User: The target is bacterial nucleoside 2-deoxyribosyltransferase.

Target sequence: MKLYFAGPLFTTPERDWNAEVTAALRAAGHEVFLPQEQEPGQDGAGIFATDVGGIDWADGLVAIVDGADPDAGTCWEVGYTFGLKKWIVLVRTDMRALAGLAGDYNPMLSEAATIRIDVPAASTVQVIAMILGGLARIEAGSA

Starting nanobody, numbered sequentially: DVQLQASGGGSVQAGGSLRLSCVASQNLDRFVDMGWYRQVPGSQRERVALIGIRYASYAGSVEGRFTISRDNAKNSIYLQMNNLKPEDSAVYYCRALGSRTYWGQGTQVTVSS

In silico complex, binder last:
Amino acid sequence: MKLYFAGPLFTTPERDWNAEVTAALRAAGHEVFLPQEQEPGQDGAGIFATDVGGIDWADGLVAIVDGADPDAGTCWEVGYTFGLKKWIVLVRTDMRALAGLAGDYNPMLSEAATIRIDVPAASTVQVIAMILGGLARIEAGSA
Amino acid sequence: DVQLQASGGGSVQAGGSLRLSCVASQNLDRFVDMGWYRQVPGSQRERVALIGIRYASYAGSVEGRFTISRDNAKNSIYLQMNNLKPEDSAVYYCRALGSRTYWGQGTQVTVSS
Repeated sequence: MKLYFAGPLFTTPERDWNAEVTAALRAAGHEVFLPQEQEPGQDGAGIFATDVGGIDWADGLVAIVDGADPDAGTCWEVGYTFGLKKWIVLVRTDMRALAGLAGDYNPMLSEAATIRIDVPAASTVQVIAMILGGLARIEAGSA
Repeated sequence: DVQLQASGGGSVQAGGSLRLSCVASQNLDRFVDMGWYRQVPGSQRERVALIGIRYASYAGSVEGRFTISRDNAKNSIYLQMNNLKPEDSAVYYCRALGSRTYWGQGTQVTVSS
């Protein structure tokens, strides 16, 4: 499937982790738009146009919503994707979340999701496996 | 592999118009976006306009004068350039964003005062 990868990309660990997850999704046969792969020197208008173009191109969105306040750009992208009636896989790895999908996040995010993956402190391998499993359920129409 | 064929450059007096065309070797829906960049010798390429499936964006310096469009049936994008200024003189490049960035050959636009 074609997917848009949404998540914070401001720190080196964030960019490295996003790239690792993206590489695994691509190896499994998915086409992934990864915003941090944009050419250096894009202004705000260019970034907005390309990222909107990415969501319009994609079949759905995988969103990383870690942090006390999820990234505002990610939140906007979830809202736009929901308005387009596309699937949303919401991912939380933040260890501050307890086990399960307790309502710690804004309902505008959690209720927009087709699949919620709440795996506090899970390894990258486990997160990738959960995302791939969620995408397979969406393709099969069982989500 | 993706090939992009740009055309429509030329010489025009200030206030005139030109229309650039770019033909892709693949269906445009396979790209996230396409667009036009321009370069003056000794400078970096700068974004002129981008077009996705539903959204178009312009550099501030060309907004209101240039219009980007796409024709999926012809695998083509166009740049209508109106009210041309000498500052618009550059080599114009077609770009497509797909699995990677693809570039066409340049087409020269020269605007004389």

Expert: All structures and outcomes here come from a prediction model, and real binding may differ.

User: In the binder's CDR2, Tyr55 packs against target Phe48, Ala49 and Val52, while Ser57 grazes target Ala45 and Ala49. True or false: Y55F with S57W weakens predicted binding.

Expert: True, so the starting design remains the incumbent. Trp57 covers target Ala45, Gly46 and Ala49, but Phe55 loses target Val52. The binder's Arg47 also gives up its salt bridge to target Asp43. New hydrogen bonds elsewhere apparently do not make up for these losses.

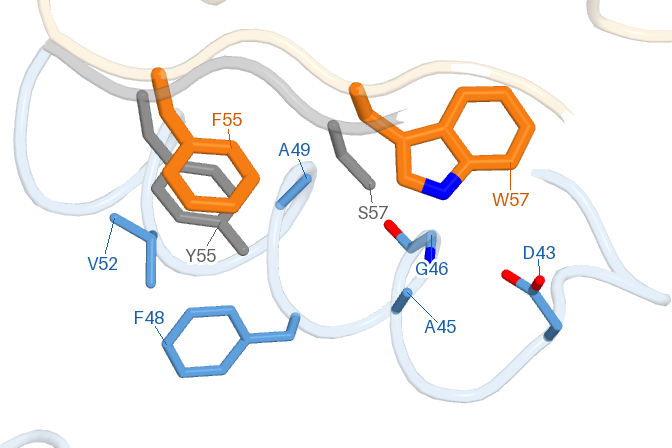
Y55F and S57W near target Ala45, Phe48 and Ala49, with old side chains gray, new ones orange and target residues blue. Dashes in these pictures mark polar contacts in a single prediction; the text counts only contacts that most of the models share.

User: The binder's Asp29, in CDR1, brushes target Lys2 and Trp57, and its Arg95, in CDR3, has no steady partner. Is the binder predicted to be worse after D29F and R95D?

Expert: Yes, far worse. The model finds no reliable binding pose. Reversing the charge at 95 may repel nearby target Glu39, though D29F could also contribute.

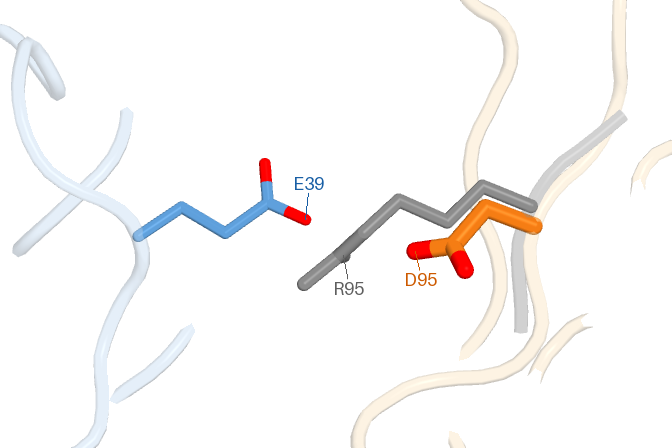
R95D near target Glu39, overlaid on the incumbent's pose.

User: The binder's Val32 rests on target Phe33, Gly53 and Trp57, and its Ile53 on target Asp56 and Trp57. Are V32Y and I53F harmful or helpful to the modelled complex?

Expert: Helpful, and this variant becomes the incumbent. Tyr32 packs against target Phe33, Gln38 and Trp57, while Phe53 keeps the isoleucine's partners. Broad rings plausibly suit this aromatic patch, although neither replacement can be credited alone.

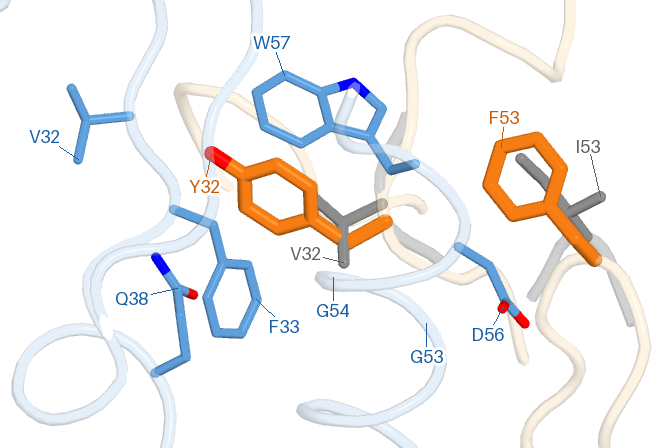
V32Y and I53F beside target Phe33, Gln38, Asp56 and Trp57.

User: The binder's Arg30 skims target Trp57, and its Leu50 sits against target Ala49. True or false: R30P with L50Y makes a weaker predicted binder.

Expert: True, by a wide margin, and no dependable pose emerges. Tyrosine may be too bulky against the target helix, or proline may distort CDR1.

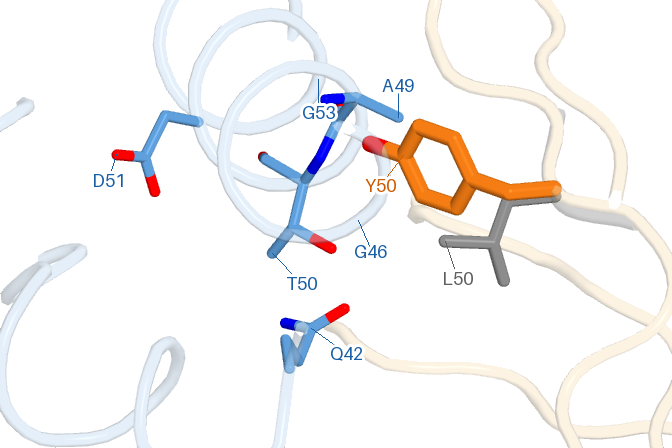
L50Y near target Gly46, Ala49 and Thr50, overlaid on the incumbent's pose.

User: The binder's Asp29 lightly touches target Trp57, and its Tyr55 now lies on target Phe48 and Ala49. Do D29W and Y55F give worse predicted binding than the incumbent's?

Expert: Yes, much worse, with the binder's placement uncertain. Both replacements echo earlier setbacks, so an aromatic ring at 29, the missing hydroxyl at 55, or both may be responsible.

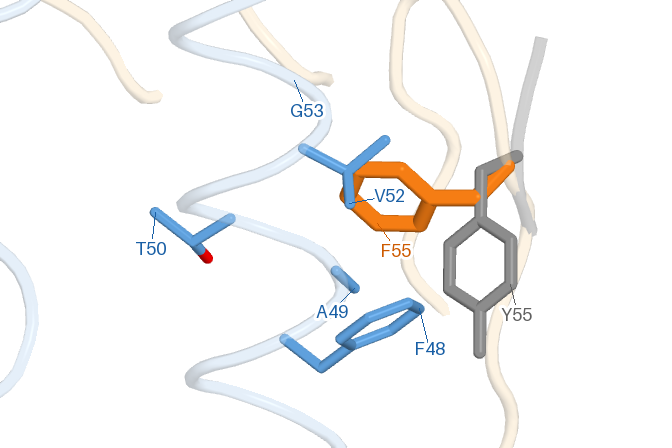
Y55F near target Phe48 and Ala49, overlaid on the incumbent's pose.

User: What about Y32R with Y55F? The binder's Tyr32 contacts target Phe33, Gln38 and Trp57, and its Tyr55 target Phe48 and Ala49. Is the predicted effect harmful or helpful?

Expert: Very harmful, and the model cannot settle on a pose. Arginine brings a charge into a largely nonpolar patch, which is probably costly, but the recurring Y55F clouds the blame.

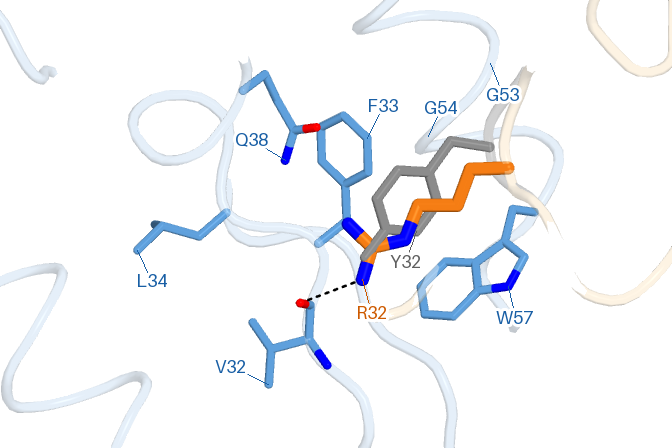
Y32R beside target Phe33, Gln38 and Trp57.

User: The binder's Phe31 hardly reaches target Trp57, while its Phe53 packs against target Asp56 and Trp57. True or false: F31L with F53I lowers predicted affinity.

Expert: True, sharply. Leu31 still grazes target Trp57, Ile53 keeps only target Asp56, and the binder's Asp33 loses its hydrogen bond to target Thr50. The starting design accommodated Ile53, so Phe31 may matter by shaping CDR1, though that is an inference.

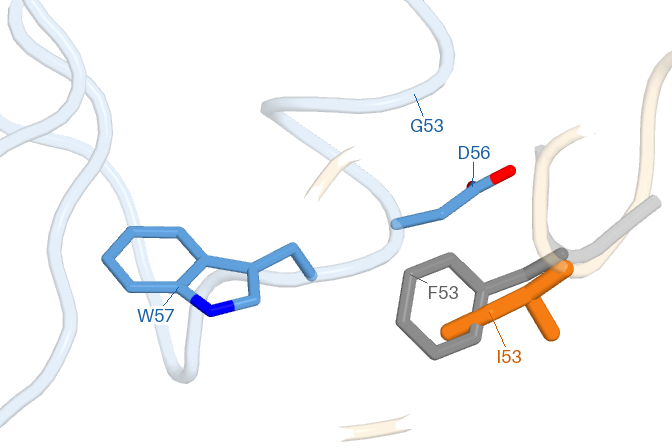
F53I beside target Asp56 and Trp57.

User: The binder's Arg30 sits at the edge of target Trp57, and its Tyr32 spans target Phe33, Gln38 and Trp57. Is the binder expected to be worse after R30E and Y32A?

Expert: Yes, far worse. Glu30 remains peripheral, and Ala32 retains target Phe33 and Trp57 but loses Gln38. The binder's Tyr55 trades packing on target Phe48 for hydrogen bonds to the target backbone. A methyl group probably fills the tyrosine's space poorly, and the charge reversal may add to the cost.

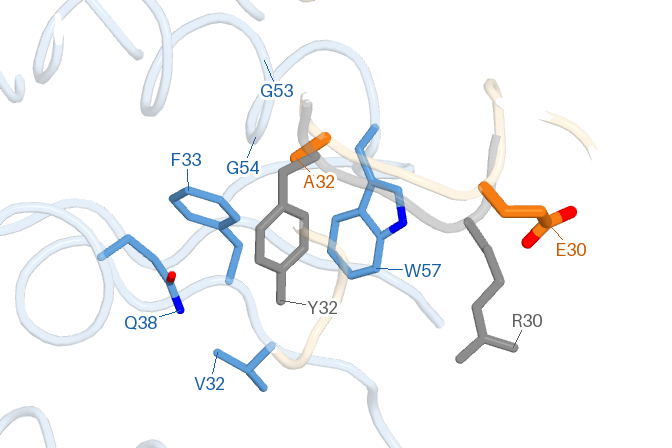
Y32A and R30E near target Phe33, Gln38 and Trp57.

User: Next come F31M and Y32H, where the binder's Phe31 brushes target Trp57 and its Tyr32 lies against target Phe33, Gln38 and Trp57. Do they harm or help the predicted complex?

Expert: They harm it greatly, leaving no trustworthy pose. Histidine's smaller, more polar ring may cover the patch less well, and flexible methionine may give the loop less support.

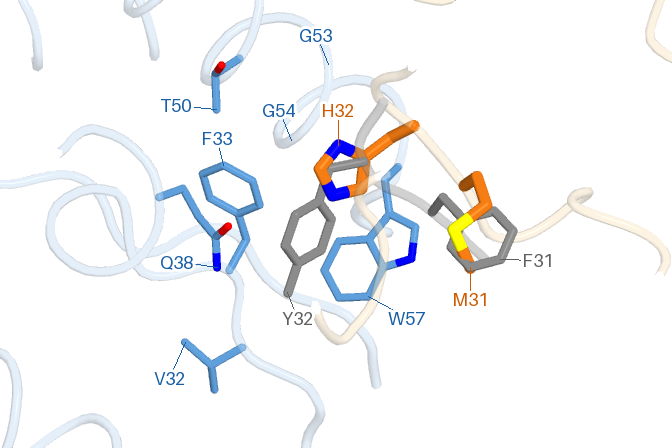
Y32H and F31M near target Phe33, Gln38 and Trp57.

User: The binder's Arg54 packs against target Asp56 and forms a salt bridge with it, while its Arg30 grazes target Trp57. True or false: R30F with R54Q weakens modelled binding.

Expert: True, severely, and the pose becomes unreliable. Neutral glutamine cannot form that salt bridge, which is a likely cause. However, the other variants that replace Arg30 also fare badly.

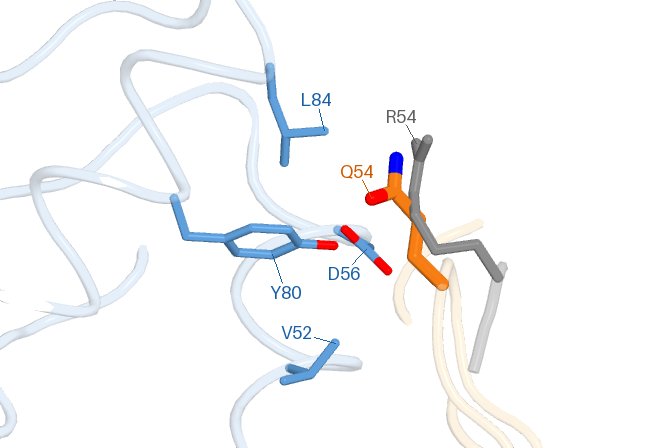
R54Q near target Asp56, Tyr80 and Leu84, overlaid on the incumbent's pose.

User: With the binder's Phe31 skimming target Trp57 and its Phe53 against target Asp56 and Trp57, do F31M and F53K make a worse predicted binder than the incumbent?

Expert: Yes, it is worse. Met31 keeps the faint contact, and Lys53 touches target Asp56 without forming a salt bridge. The binder's Arg54 also ends up near the like charge of target Lys86. That repulsion or the loss of Phe31 could explain the drop.

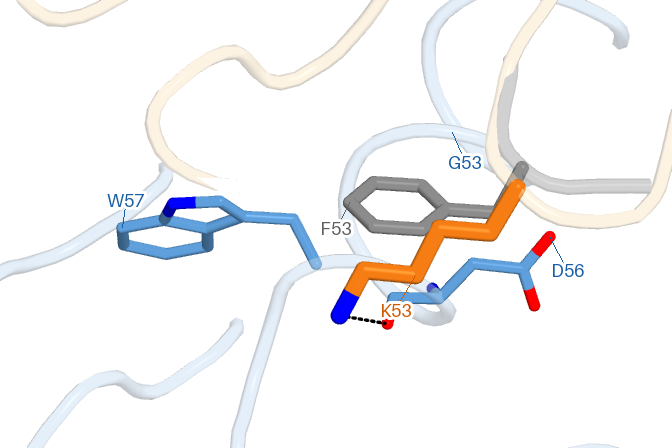
F53K beside target Asp56 and Trp57.

User: The binder's Tyr32 covers target Phe33, Gln38 and Trp57, and its Tyr55 covers target Phe48 and Ala49. Are Y32F and Y55N predicted to harm or help?

Expert: To harm, and heavily, with no convincing pose. Phe32 lacks only a hydroxyl, whereas Asn55 gives up a whole ring on a nonpolar surface. Y55N is therefore the likelier cause, though it is not tested alone.

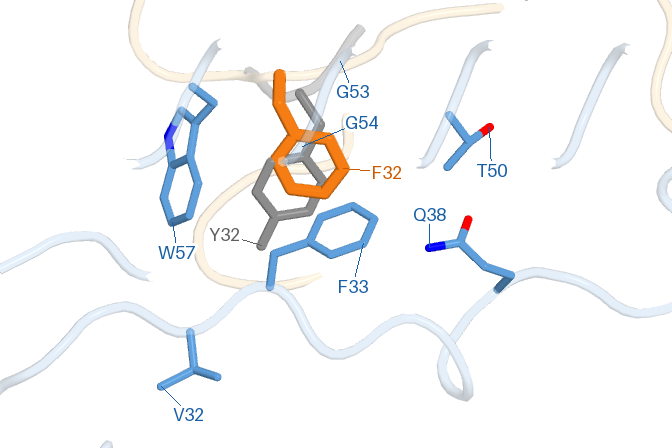
Y32F beside target Phe33, Gln38 and Trp57.

User: The binder's Ser57 just reaches target Ala45 and Ala49, and its Tyr32 meets target Phe33, Gln38 and Trp57. True or false: Y32D with S57D reduces expected affinity.

Expert: True, drastically, and the model cannot place the binder with confidence. Both aspartates would face mostly nonpolar surfaces, which probably offer little in return for stripping water from a charge.

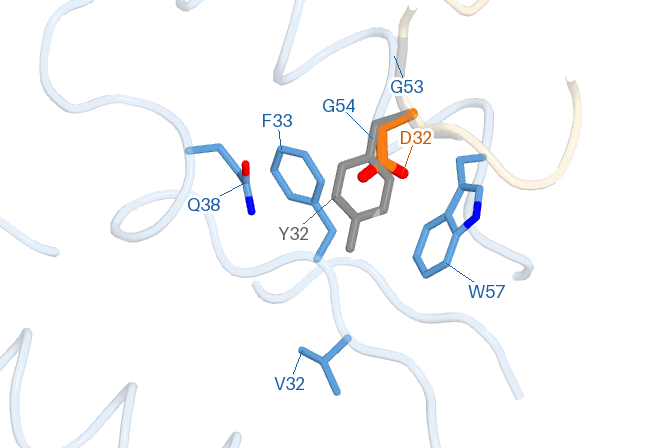
Y32D near target Phe33 and Trp57, overlaid on the incumbent's pose.

User: The binder's Phe31 borders target Trp57, and its Tyr55 rests on target Phe48 and Ala49. Is predicted binding worse after F31I and Y55W?

Expert: Yes, far worse, without a reliable pose. Tryptophan may be too large for the tyrosine's site, and branched isoleucine may reshape CDR1.

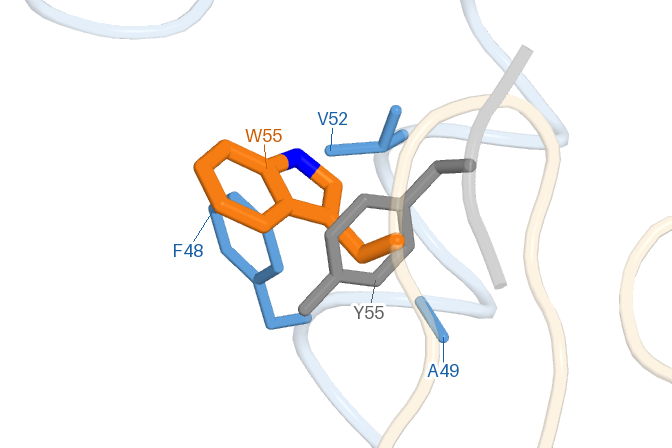
Y55W beside target Phe48, Ala49 and Val52.

User: The binder's Asp33 hydrogen-bonds to target Thr50, and its Leu97, in CDR3, packs against target Gln38. Are D33V and L97H harmful or helpful in the model?

Expert: Helpful, making this variant the incumbent. Val33 packs against target Thr50, and His97 hydrogen-bonds to target Gln38. The binder's Arg95 gains a salt bridge to target Glu39, while its Tyr32 exchanges target Gln38 for Gly53. Removing an acid beside the helix and offering the glutamine a polar partner could both contribute.

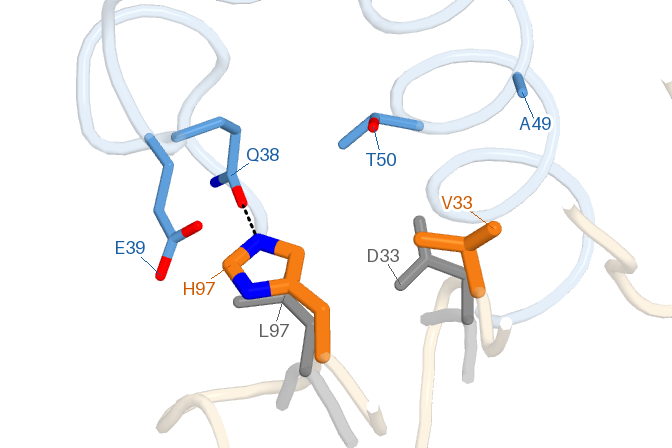
L97H and D33V near target Gln38, Glu39 and Thr50.

User: The binder's Leu50 contacts target Ala49, and its Phe53 contacts target Asp56 and Trp57. True or false: L50I with F53A makes a weaker predicted binder.

Expert: False, it is predicted to be stronger, and both replacements are kept. Ile50 stays on target Ala49, while Ala53 only brushes target Asp56. The binder's Tyr55 regains target Val52, but its Tyr32 and Val33 lose target Gly53 and Thr50, respectively. The contacts do not readily explain the gain, though a large ring at 53 appears dispensable here.

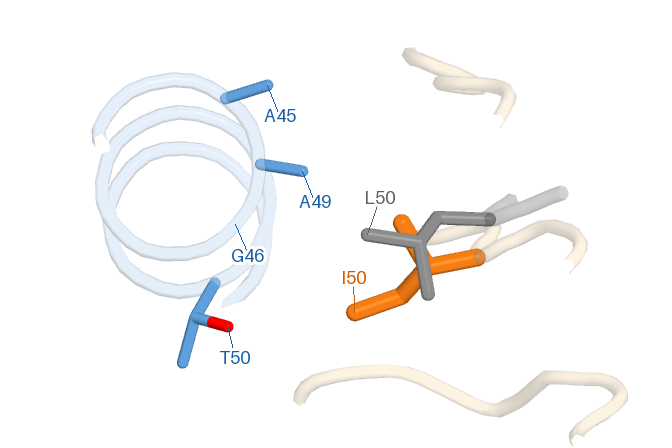
L50I beside target Gly46, Ala49 and Thr50.

User: Which design is best overall?

Expert: That last variant, which differs from the start by V32Y, D33V, L50I, I53A and L97H. It has a confidently modelled interface and is predicted to bind far better than the starting design.

Final sequence: DVQLQASGGGSVQAGGSLRLSCVASQNLDRFYVMGWYRQVPGSQRERVAIIGARYASYAGSVEGRFTISRDNAKNSIYLQMNNLKPEDSAVYYCRAHGSRTYWGQGTQVTVSS

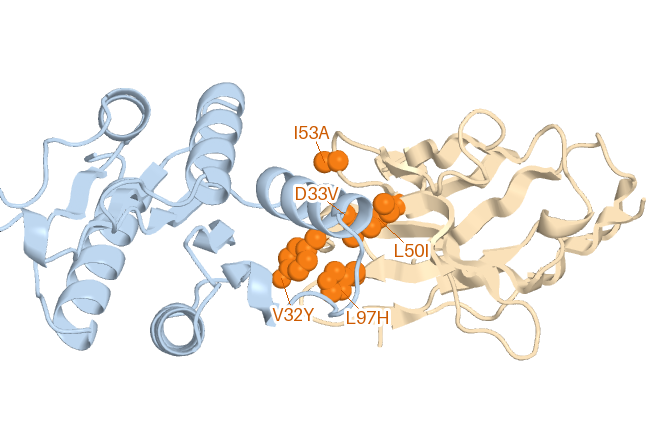
The final complex, with the target pale blue, the binder pale orange and side chains that differ from the start as orange spheres.

User: What does this target want from a binder?

Expert: The predictions favor nonpolar packing flanked by matched polar partners. The binder's Tyr32 lies against target Phe33, Gly54 and Trp57, its Tyr55 against target Phe48, Ala49 and Val52, and its aliphatic Ile50 against target Ala49. The binder's Arg47, Arg54 and Arg95 pair with target Asp43, Asp56 and Glu39, respectively, and its His97 hydrogen-bonds to target Gln38. Valine at binder position 33 and alanine at 53 suit this arrangement.

The predictions disfavor trading the binder's Tyr32 for a charged or tiny residue, replacing its Tyr55, removing the positive charge at 54 or 95, and putting rings at 29 or 50. Its Arg30 and Phe31 also seem worth keeping despite their slight contact. Because every variant pairs two replacements, these preferences for single positions remain inferences.